Q: What is the target, and where is its site?

A: It is a phage killer protein from Lactobacillaceae. The site is mostly helical, with glutamates beside hydrophobic side chains, and the binder is a nanobody. All structures and binding effects here come from prediction, not from laboratory measurement.

Q: The target sequence is: MNYLTEEEIMEINRQIIQYAGEGMIQVLDPNGLNSIVEAPQQTFFGREAYPTVWLKAAYYLQKLTKKHVFADGNKRTALEATKVFLLLNNINVKFHGIEAGQMVLDVTNSPDSEEVMLKVARYLKNHQIKNKSE

The starting nanobody is: EVQLVESGGGLVQPGGSLRLSCAASGFTGFIIVMAWYRQAPGKGRELVAGIVLSSRSKYADSVKGRFTISRDNAKNTLYLQMNSLRPEDTAVYYCAASEEYGDREEDFEHWGQGTLVTVSS

Computed backbone of the complex, before any changes:
């Protein structure tokens, strides 16, 4: 399993802000960023906290969307970081631009709960591209 | 529209070095994956090296240890440092970029026109 690093998520945010041409490149919550990087990797009593690649991906999407780790670009950073994580694990997920944006907006407007995370995990899994570059 | 422009190709003797550059411009979206491909006369196009962001790189076995891919995200420029060049490295080298986060040849939406590298004594 290939996990995202803090440096990689920060690079994604920086590029998003640079592409937008406006906003501030700044980490507002360094501890929150560290927690988001560590949690998908955690085990408790020999069991993974997030046992599937889809739950790990949903964790990144939901927490980066909701925790306001960055000054700007949190929603777009969450979307792009999740797609990078899946790519690093040989999984391509199909989003249409508008459809992907709507999913992130729905997460933004939903509770920060396990129920929402399970919905996101199912969404990502159901949008997997069967492009077997195995 | 994204445009990729390669430079730095030329004629070099075996054992020599070249540095290829690929300037990317006209972004319509966020580009995460970039790669160098090459095509020798009479052969299919093959991956030389790929990079995700500025840190996670892959190399073809034939160039591992001799070539280094790098990316300056601030300048949106991709590089290929080629050392210990061999006649077998003679090819047209192409820069490629993907907006849809695929890493297969068919997943790259943007390609440069190529720069010729000739390695001969």
């Amino acid at each position: 399993m290939n996990y995202l690093t803090e440096e990689e998520i920060m690079e994604i945010n920086r590029q998003i802000i640079q592409y937008a041409g406006e906003g501030m490149i700044q980490v507002l919550d360094p501890n929150g960023l560290n927690s988001i990087v560590e949690a998908p990797q955690q085990t408790f009593f020999g069991r993974e906290a997030y046992p599937t690649v889809w739950l790990k991906a949903a964790y990144y999407l939901q927490k980066l969307t909701k925790k306001h780790v960055f000054a700007d670009g949190n929603k777009r950073t969450a979307l792009e970081a999740t797609k990078v994580f899946l790519l690093l694990n040989n999984i391509n997920v199909k989003f249409h631009g508008i459809e992907a944006g709507q999913m992130v907006l729905d997460v933004t407007n939903s509770p920060d709960s396990e129920e929402v995370m399970l919905k996101v995990a199912r969404y990502l899994k159901n949008h997997q591209i069967k492009n077997k570059s195995e | 529209e994204v445009q990729l422009v390669e430079s730095g190709g030329g004629l070099v003797q075996p054992g020599g070095s070249l540095r290829l550059s690929c300037a990317a411009s006209g972004f319509t979206g966020f580009i995460i994956v970039m790669a160098w491909y090459r095509q020798a006369p009479g052969k299919g196009r093959e991956l030389v090296a790929g990079i995700v962001l500025s840190s996670r790189s892959k190399y073809a076995d034939s160039v591992k240890g001799r070539f280094t891919i790098s990316r300056d995200n601030a300048k949106n420029t991709l590089y290929l440092q080629m050392n210990s060049l061999r006649p077998e490295d003679t090819a047209v080298y192409y820069c490629a970029a993907s907006e849809e986060y695929g890493d297969r040849e068919e997943d790259f939406e943007h390609w440069g026109q190529g720069t010729l590298v000739t390695v001969s004594s």

Numbering runs sequentially along each chain, with no antibody scheme. What does I32L/R56Q do to the binder?

A: It is expected to reduce affinity. In the starting design, CDR1 Ile32 rests on target Val84, while CDR2 Arg56 forms a salt bridge with target Glu8, hydrogen-bonds to the Tyr3 backbone and lies against Leu88. The mutant cannot be placed reliably. Losing the charge may matter, but the two substitutions cannot be separated.

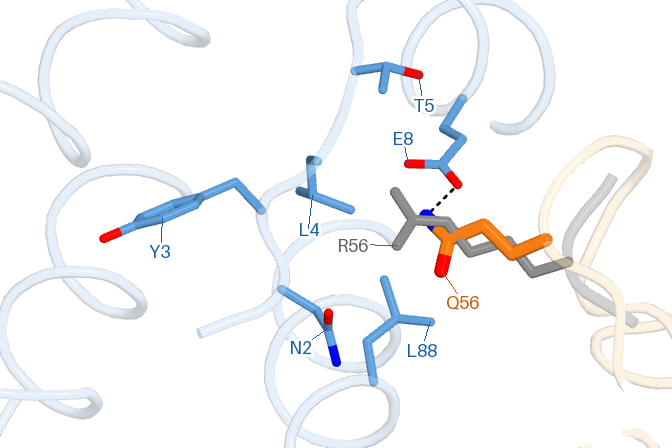
R56Q near target Tyr3, Glu8 and Leu88, with the old side chain gray, the new one orange and target residues blue. In every panel, a dashed line is a polar contact in that particular model; a bond that most other predictions lack is treated as absent in the text.

Q: What about F30N/R56L?

A: This pair is predicted to be damaging, and its binding geometry is uncertain. CDR1 Phe30 normally covers target Ile12, Gln15 and Glu80. Asparagine offers less hydrophobic surface, and leucine cannot make arginine's polar bonds, so either could be responsible.

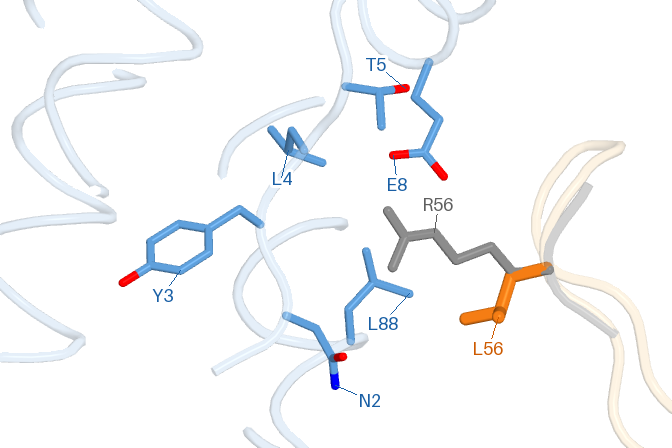
R56L laid onto the earlier design's pose, near target Tyr3, Glu8 and Leu88.

Q: And S55I?

A: In the starting design, it is expected to hurt. CDR2 Ser55 only grazes target Glu8, and the mutant has no dependable placement, so contacts do not explain the result.

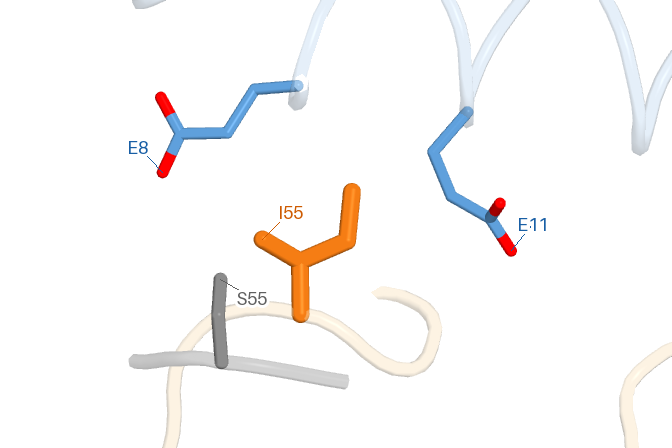
S55I beside target Glu8 and Glu11.

Q: How does R56Y fare?

A: It is expected to reduce affinity. No convincing complex emerges, but tyrosine cannot form the salt bridge to target Glu8, which suggests that bulk alone does not replace arginine.

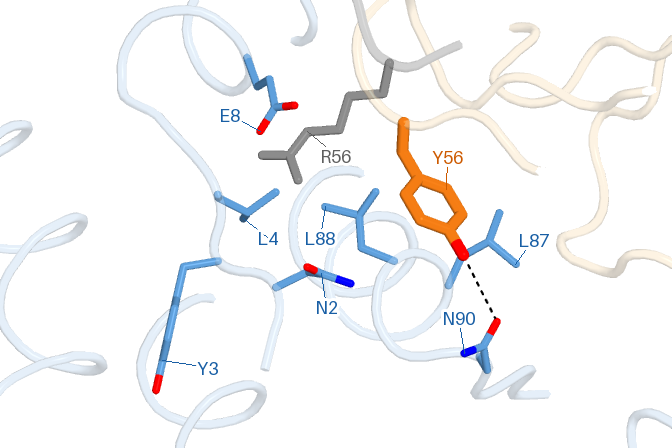
R56Y near target Tyr3, Glu8, Leu87 and Leu88.

Q: What happens with S54N?

A: It is predicted to be tolerated, with no real gain, and is not kept. CDR2 Ser54 hydrogen-bonds to target Glu11, which asparagine merely brushes. That bond seems to contribute little.

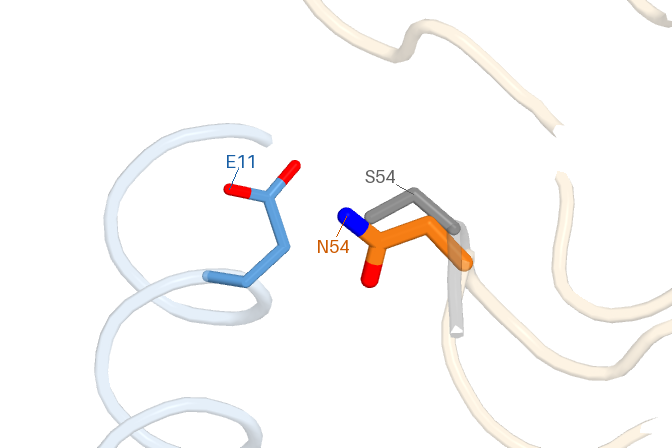
S54N beside target Glu11.

Q: And L53Y?

A: The substitution is predicted to be damaging. CDR2 Leu53 sits against target Glu8 and Ile12. A larger, rigid ring may fit poorly there, though the mutant's position is too uncertain to tell.

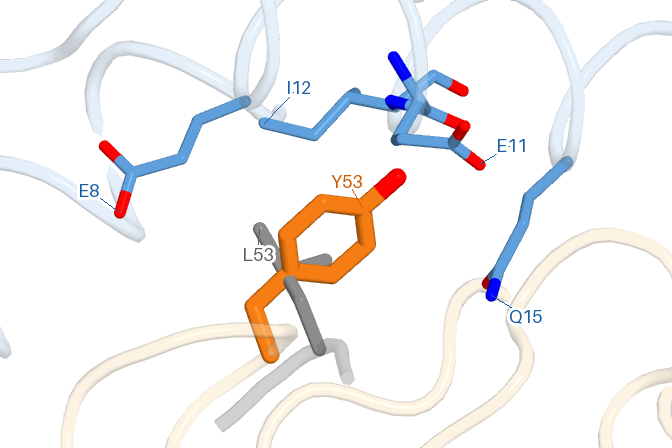
L53Y near target Glu8, Glu11, Ile12 and Gln15.

Q: What does S55D do?

A: Aspartate is expected to hurt, so the starting design stays. There is no reliable complex to inspect. Repulsion from nearby target Glu8 is plausible, but uncharged isoleucine also fares worse here, so charge cannot be the whole explanation.

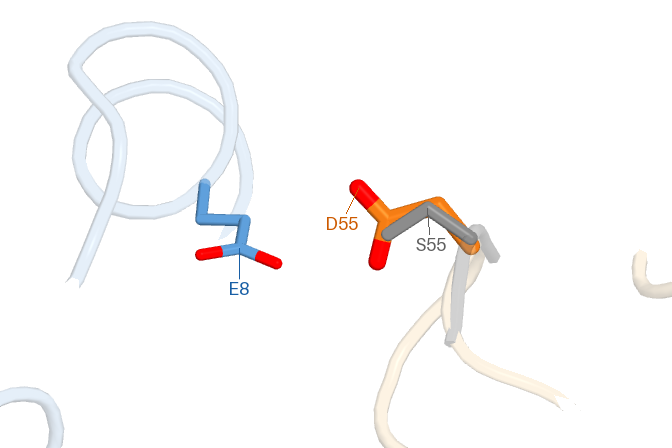
S55D laid onto the earlier design's pose, beside target Glu8.

Q: What about F30M/I32R?

A: This mutant is expected to enhance affinity greatly and becomes the best design so far. Binder Met30 lies against target Tyr19, replacing phenylalanine's contacts with Ile12, Gln15 and Glu80. Binder Arg32 trades isoleucine's contact with target Val84 for a salt bridge to Glu80. Binder Leu53 also gains target Glu11, and CDR3 Tyr101 gains target Leu87. Pairing opposite charges is an appealing explanation, but neither substitution is seen alone.

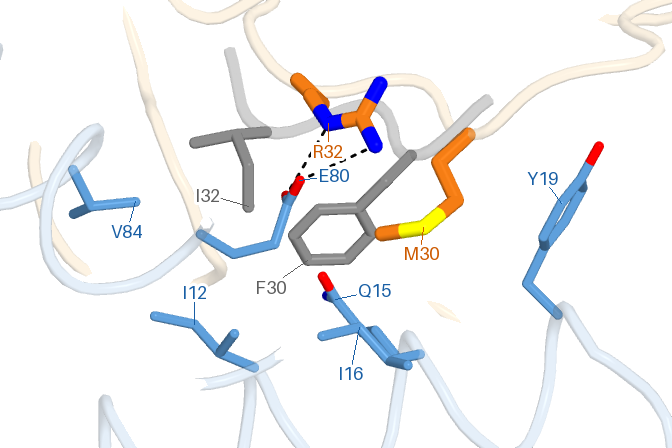
F30M/I32R with target Ile12, Gln15, Tyr19, Glu80 and Val84.

Q: On that background, what does G29Y/S55Y do?

A: It is predicted to be very damaging. Binder Gly29 hardly reaches target Tyr19, whereas Tyr29 makes a backbone hydrogen bond to it. Binder Tyr55 spreads over target Glu8 and Glu11, but binder Leu53 loses both, and Ser54 loses its backbone hydrogen bond to Glu11. The added bulk may unsettle CDR2.

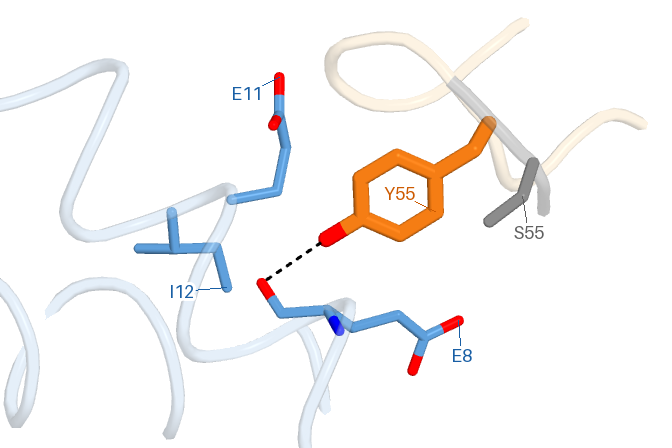
S55Y beside target Glu8, Glu11 and Ile12.

Q: And V33G?

A: It is expected to reduce affinity sharply. CDR1 Val33 only skims target Leu87, and glycine makes no lasting contact. That small loss does not explain the outcome; valine may support the binder's own shape.

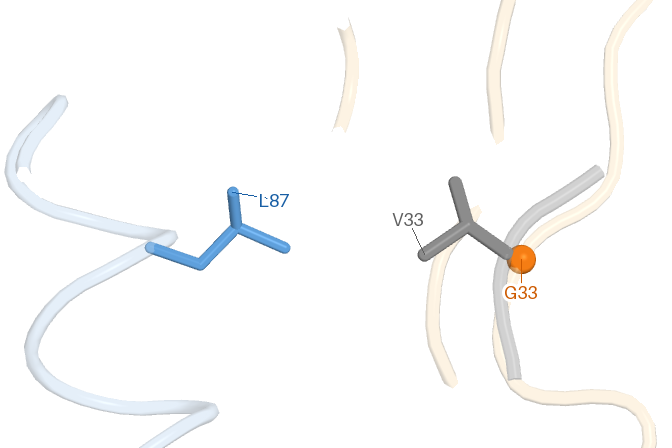
V33G near target Leu87.

Q: How does S55I fare alongside F30M/I32R?

A: Here it is predicted to be advantageous, and it joins the best design so far. Where serine grazes target Glu8, isoleucine nestles against Glu8, Glu11 and Ile12, probably using the glutamates' carbon stems as hydrophobic surface. Binder Leu53 gives up those same three residues. Meanwhile, binder Val52 reaches target Val84, and binder Ser54 and framework Asn73 gain hydrogen bonds to target Gln15. The same substitution is expected to hurt the starting design, so its value depends on the CDR1 background.

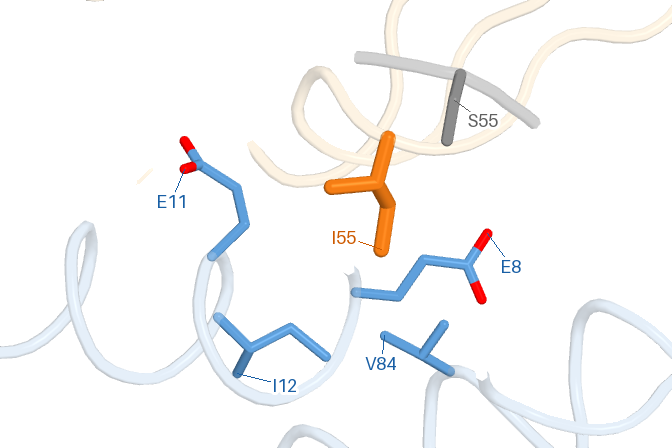
S55I with target Glu8, Glu11, Ile12 and Val84.

Q: From there, what about I55M?

A: Methionine is expected to hurt. It keeps isoleucine's contacts with target Glu8, Glu11 and Ile12, and binder Arg56 adds packing against Glu8. The contacts leave the decline unexplained; perhaps the stiffer, branched isoleucine fits better.

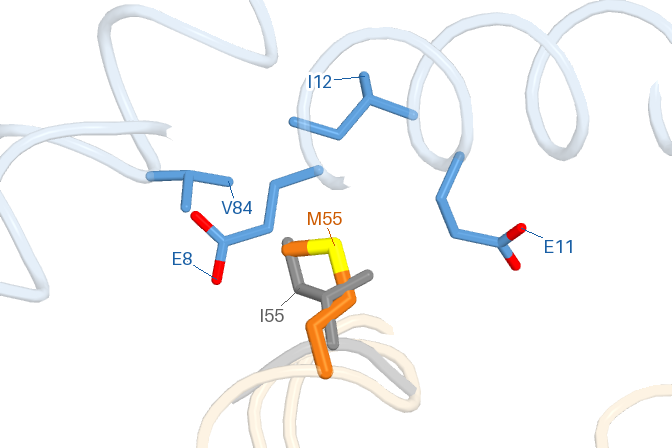
I55M with target Glu8, Glu11, Ile12 and Val84.

Q: What is the effect of D103V?

A: It is expected to reduce affinity. Both CDR3 Asp103 and its replacement lean on target Leu87, so the cause is unclear. A hydrophobic neighbor evidently does not guarantee that a hydrophobic substitution helps.

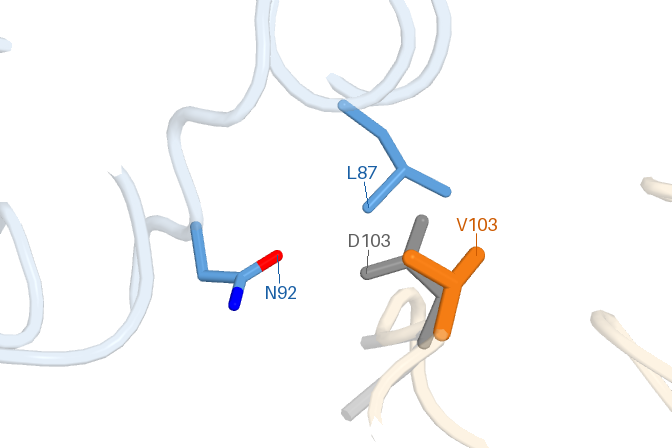
D103V near target Leu87 and Asn92.

Q: And R56W/G102Y?

A: Together they are predicted to be highly damaging. Binder Trp56 hydrogen-bonds to target Glu8 and touches Ile12, Val84 and Leu88, but lacks arginine's salt bridge and its bond to the Tyr3 backbone. In CDR3, Gly102 lightly meets target Leu87 and Asn92, while Tyr102 presses on Asn92 and Ile129. Extra packing may not repay the lost polar bonds, although the tyrosine could also be at fault.

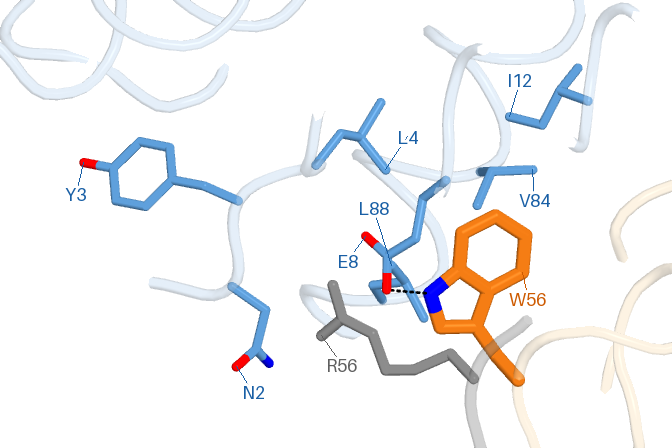
R56W among target Tyr3, Glu8, Ile12, Val84 and Leu88.

Q: What does I55H do?

A: Histidine is expected to hurt. It hydrogen-bonds to target Glu8 but drops isoleucine's contacts with Glu11 and Ile12. Binder Leu53 picks up target Glu8, Ile12 and Val84, while binder Val52 loses Val84, and binder Ser54 and Asn73 lose their bonds to target Gln15. This seems to undo much of the arrangement that isoleucine brings.

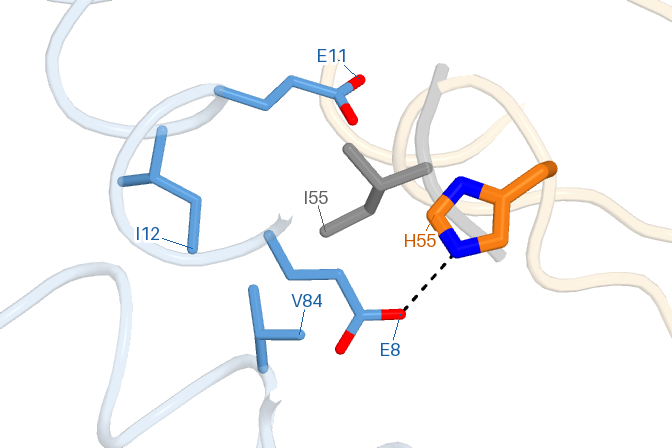
I55H with target Glu8, Glu11, Ile12 and Val84.

Q: How about S54G/Y101N?

A: The pair is expected to reduce affinity substantially. Binder Ser54 bonds to target Gln15, and binder Tyr101 bonds to target Glu80 while lying across Lys83, Val84 and Leu87. Neither replacement holds a contact. Binder Met30 gains target Gln15 and Ile16, but binder Ile55 loses target Ile12, binder Asn73 loses its Gln15 bond, and binder Arg32 nears the similarly charged target Lys83. The whole interface appears to shift.

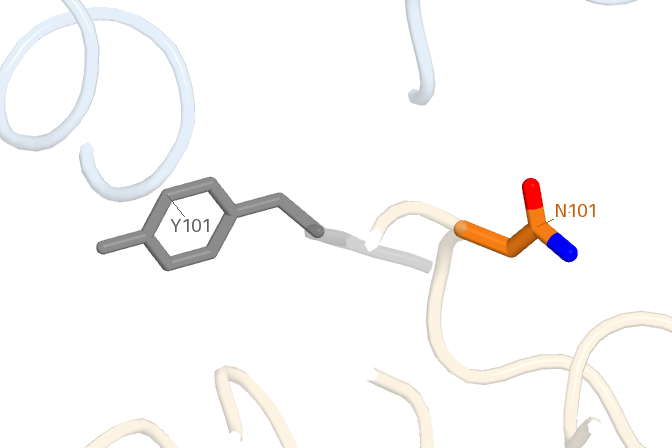
Y101N with the old binder laid onto the new pose and no target residue close enough to draw.

Q: And Y101R?

A: It is predicted to be severely damaging, and no trustworthy complex results. Arginine could in principle pair with target Glu80, but Lys83 is also close. Like asparagine, it lacks the aromatic ring that probably suits this helical surface.

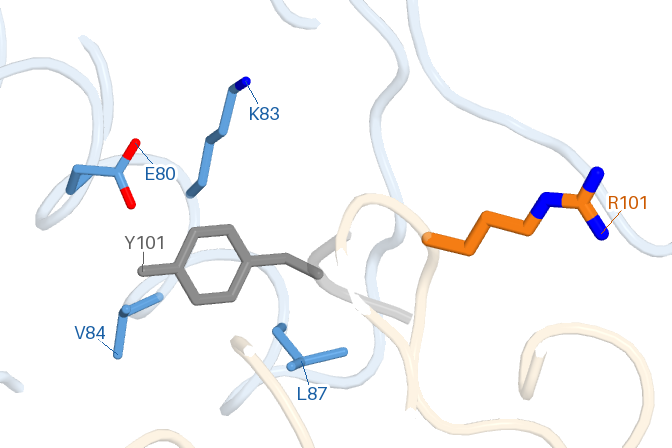
Y101R laid onto the earlier design's pose, near target Glu80, Lys83, Val84 and Leu87.

Q: What happens with R56K/R104S?

A: This mutant is expected to hurt. Binder Lys56 keeps the salt bridge to target Glu8 and the Leu88 contact, but misses the Tyr3 backbone. CDR3 Arg104 only skirts target Asn92, Ile129 and Asn131, and serine has no stable partner. Binder Asn73 adds packing on target Gln15. The missing backbone bond may matter, though neither substitution is isolated.

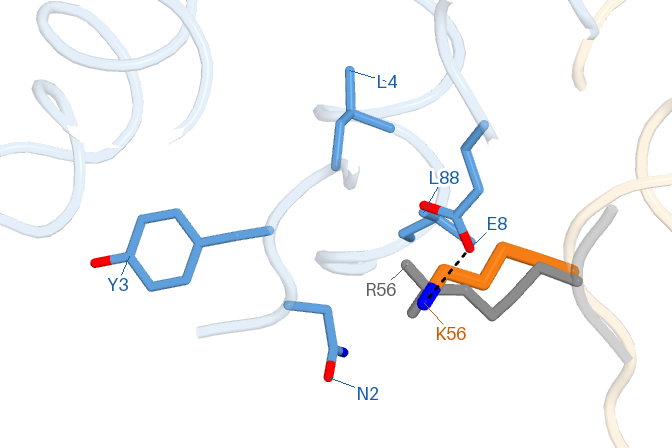
R56K near target Tyr3, Glu8 and Leu88.

Q: Which design is best overall?

A: F30M/I32R/S55I, which is expected to enhance affinity greatly over the start. Its sequence is: EVQLVESGGGLVQPGGSLRLSCAASGFTGMIRVMAWYRQAPGKGRELVAGIVLSIRSKYADSVKGRFTISRDNAKNTLYLQMNSLRPEDTAVYYCAASEEYGDREEDFEHWGQGTLVTVSS

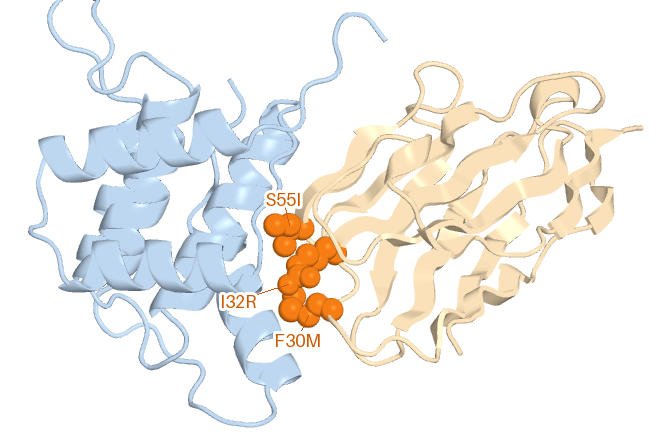
The final complex, with the target pale blue, the binder pale orange and the F30M/I32R/S55I side chains as orange spheres.

Q: What does this target want from a binder?

A: The predictions favor arginines facing its glutamates, with well-fitted packing alongside. In CDR1, that means Arg32 against target Glu80, together with Met30 on target Tyr19. In CDR2, it means Arg56 linking target Glu8 and the Tyr3 backbone and, once that CDR1 pair is present, branched Ile55 over target Glu8, Glu11 and Ile12. In CDR3, it means aromatic Tyr101 bonding to target Glu80 and covering Lys83, Val84 and Leu87.

They also favor keeping binder Val33 and Asp103, despite their modest contacts. They argue against replacing binder Arg56 or Tyr101, and against rings at binder positions 53, 55 and 56, even where a ring adds contacts.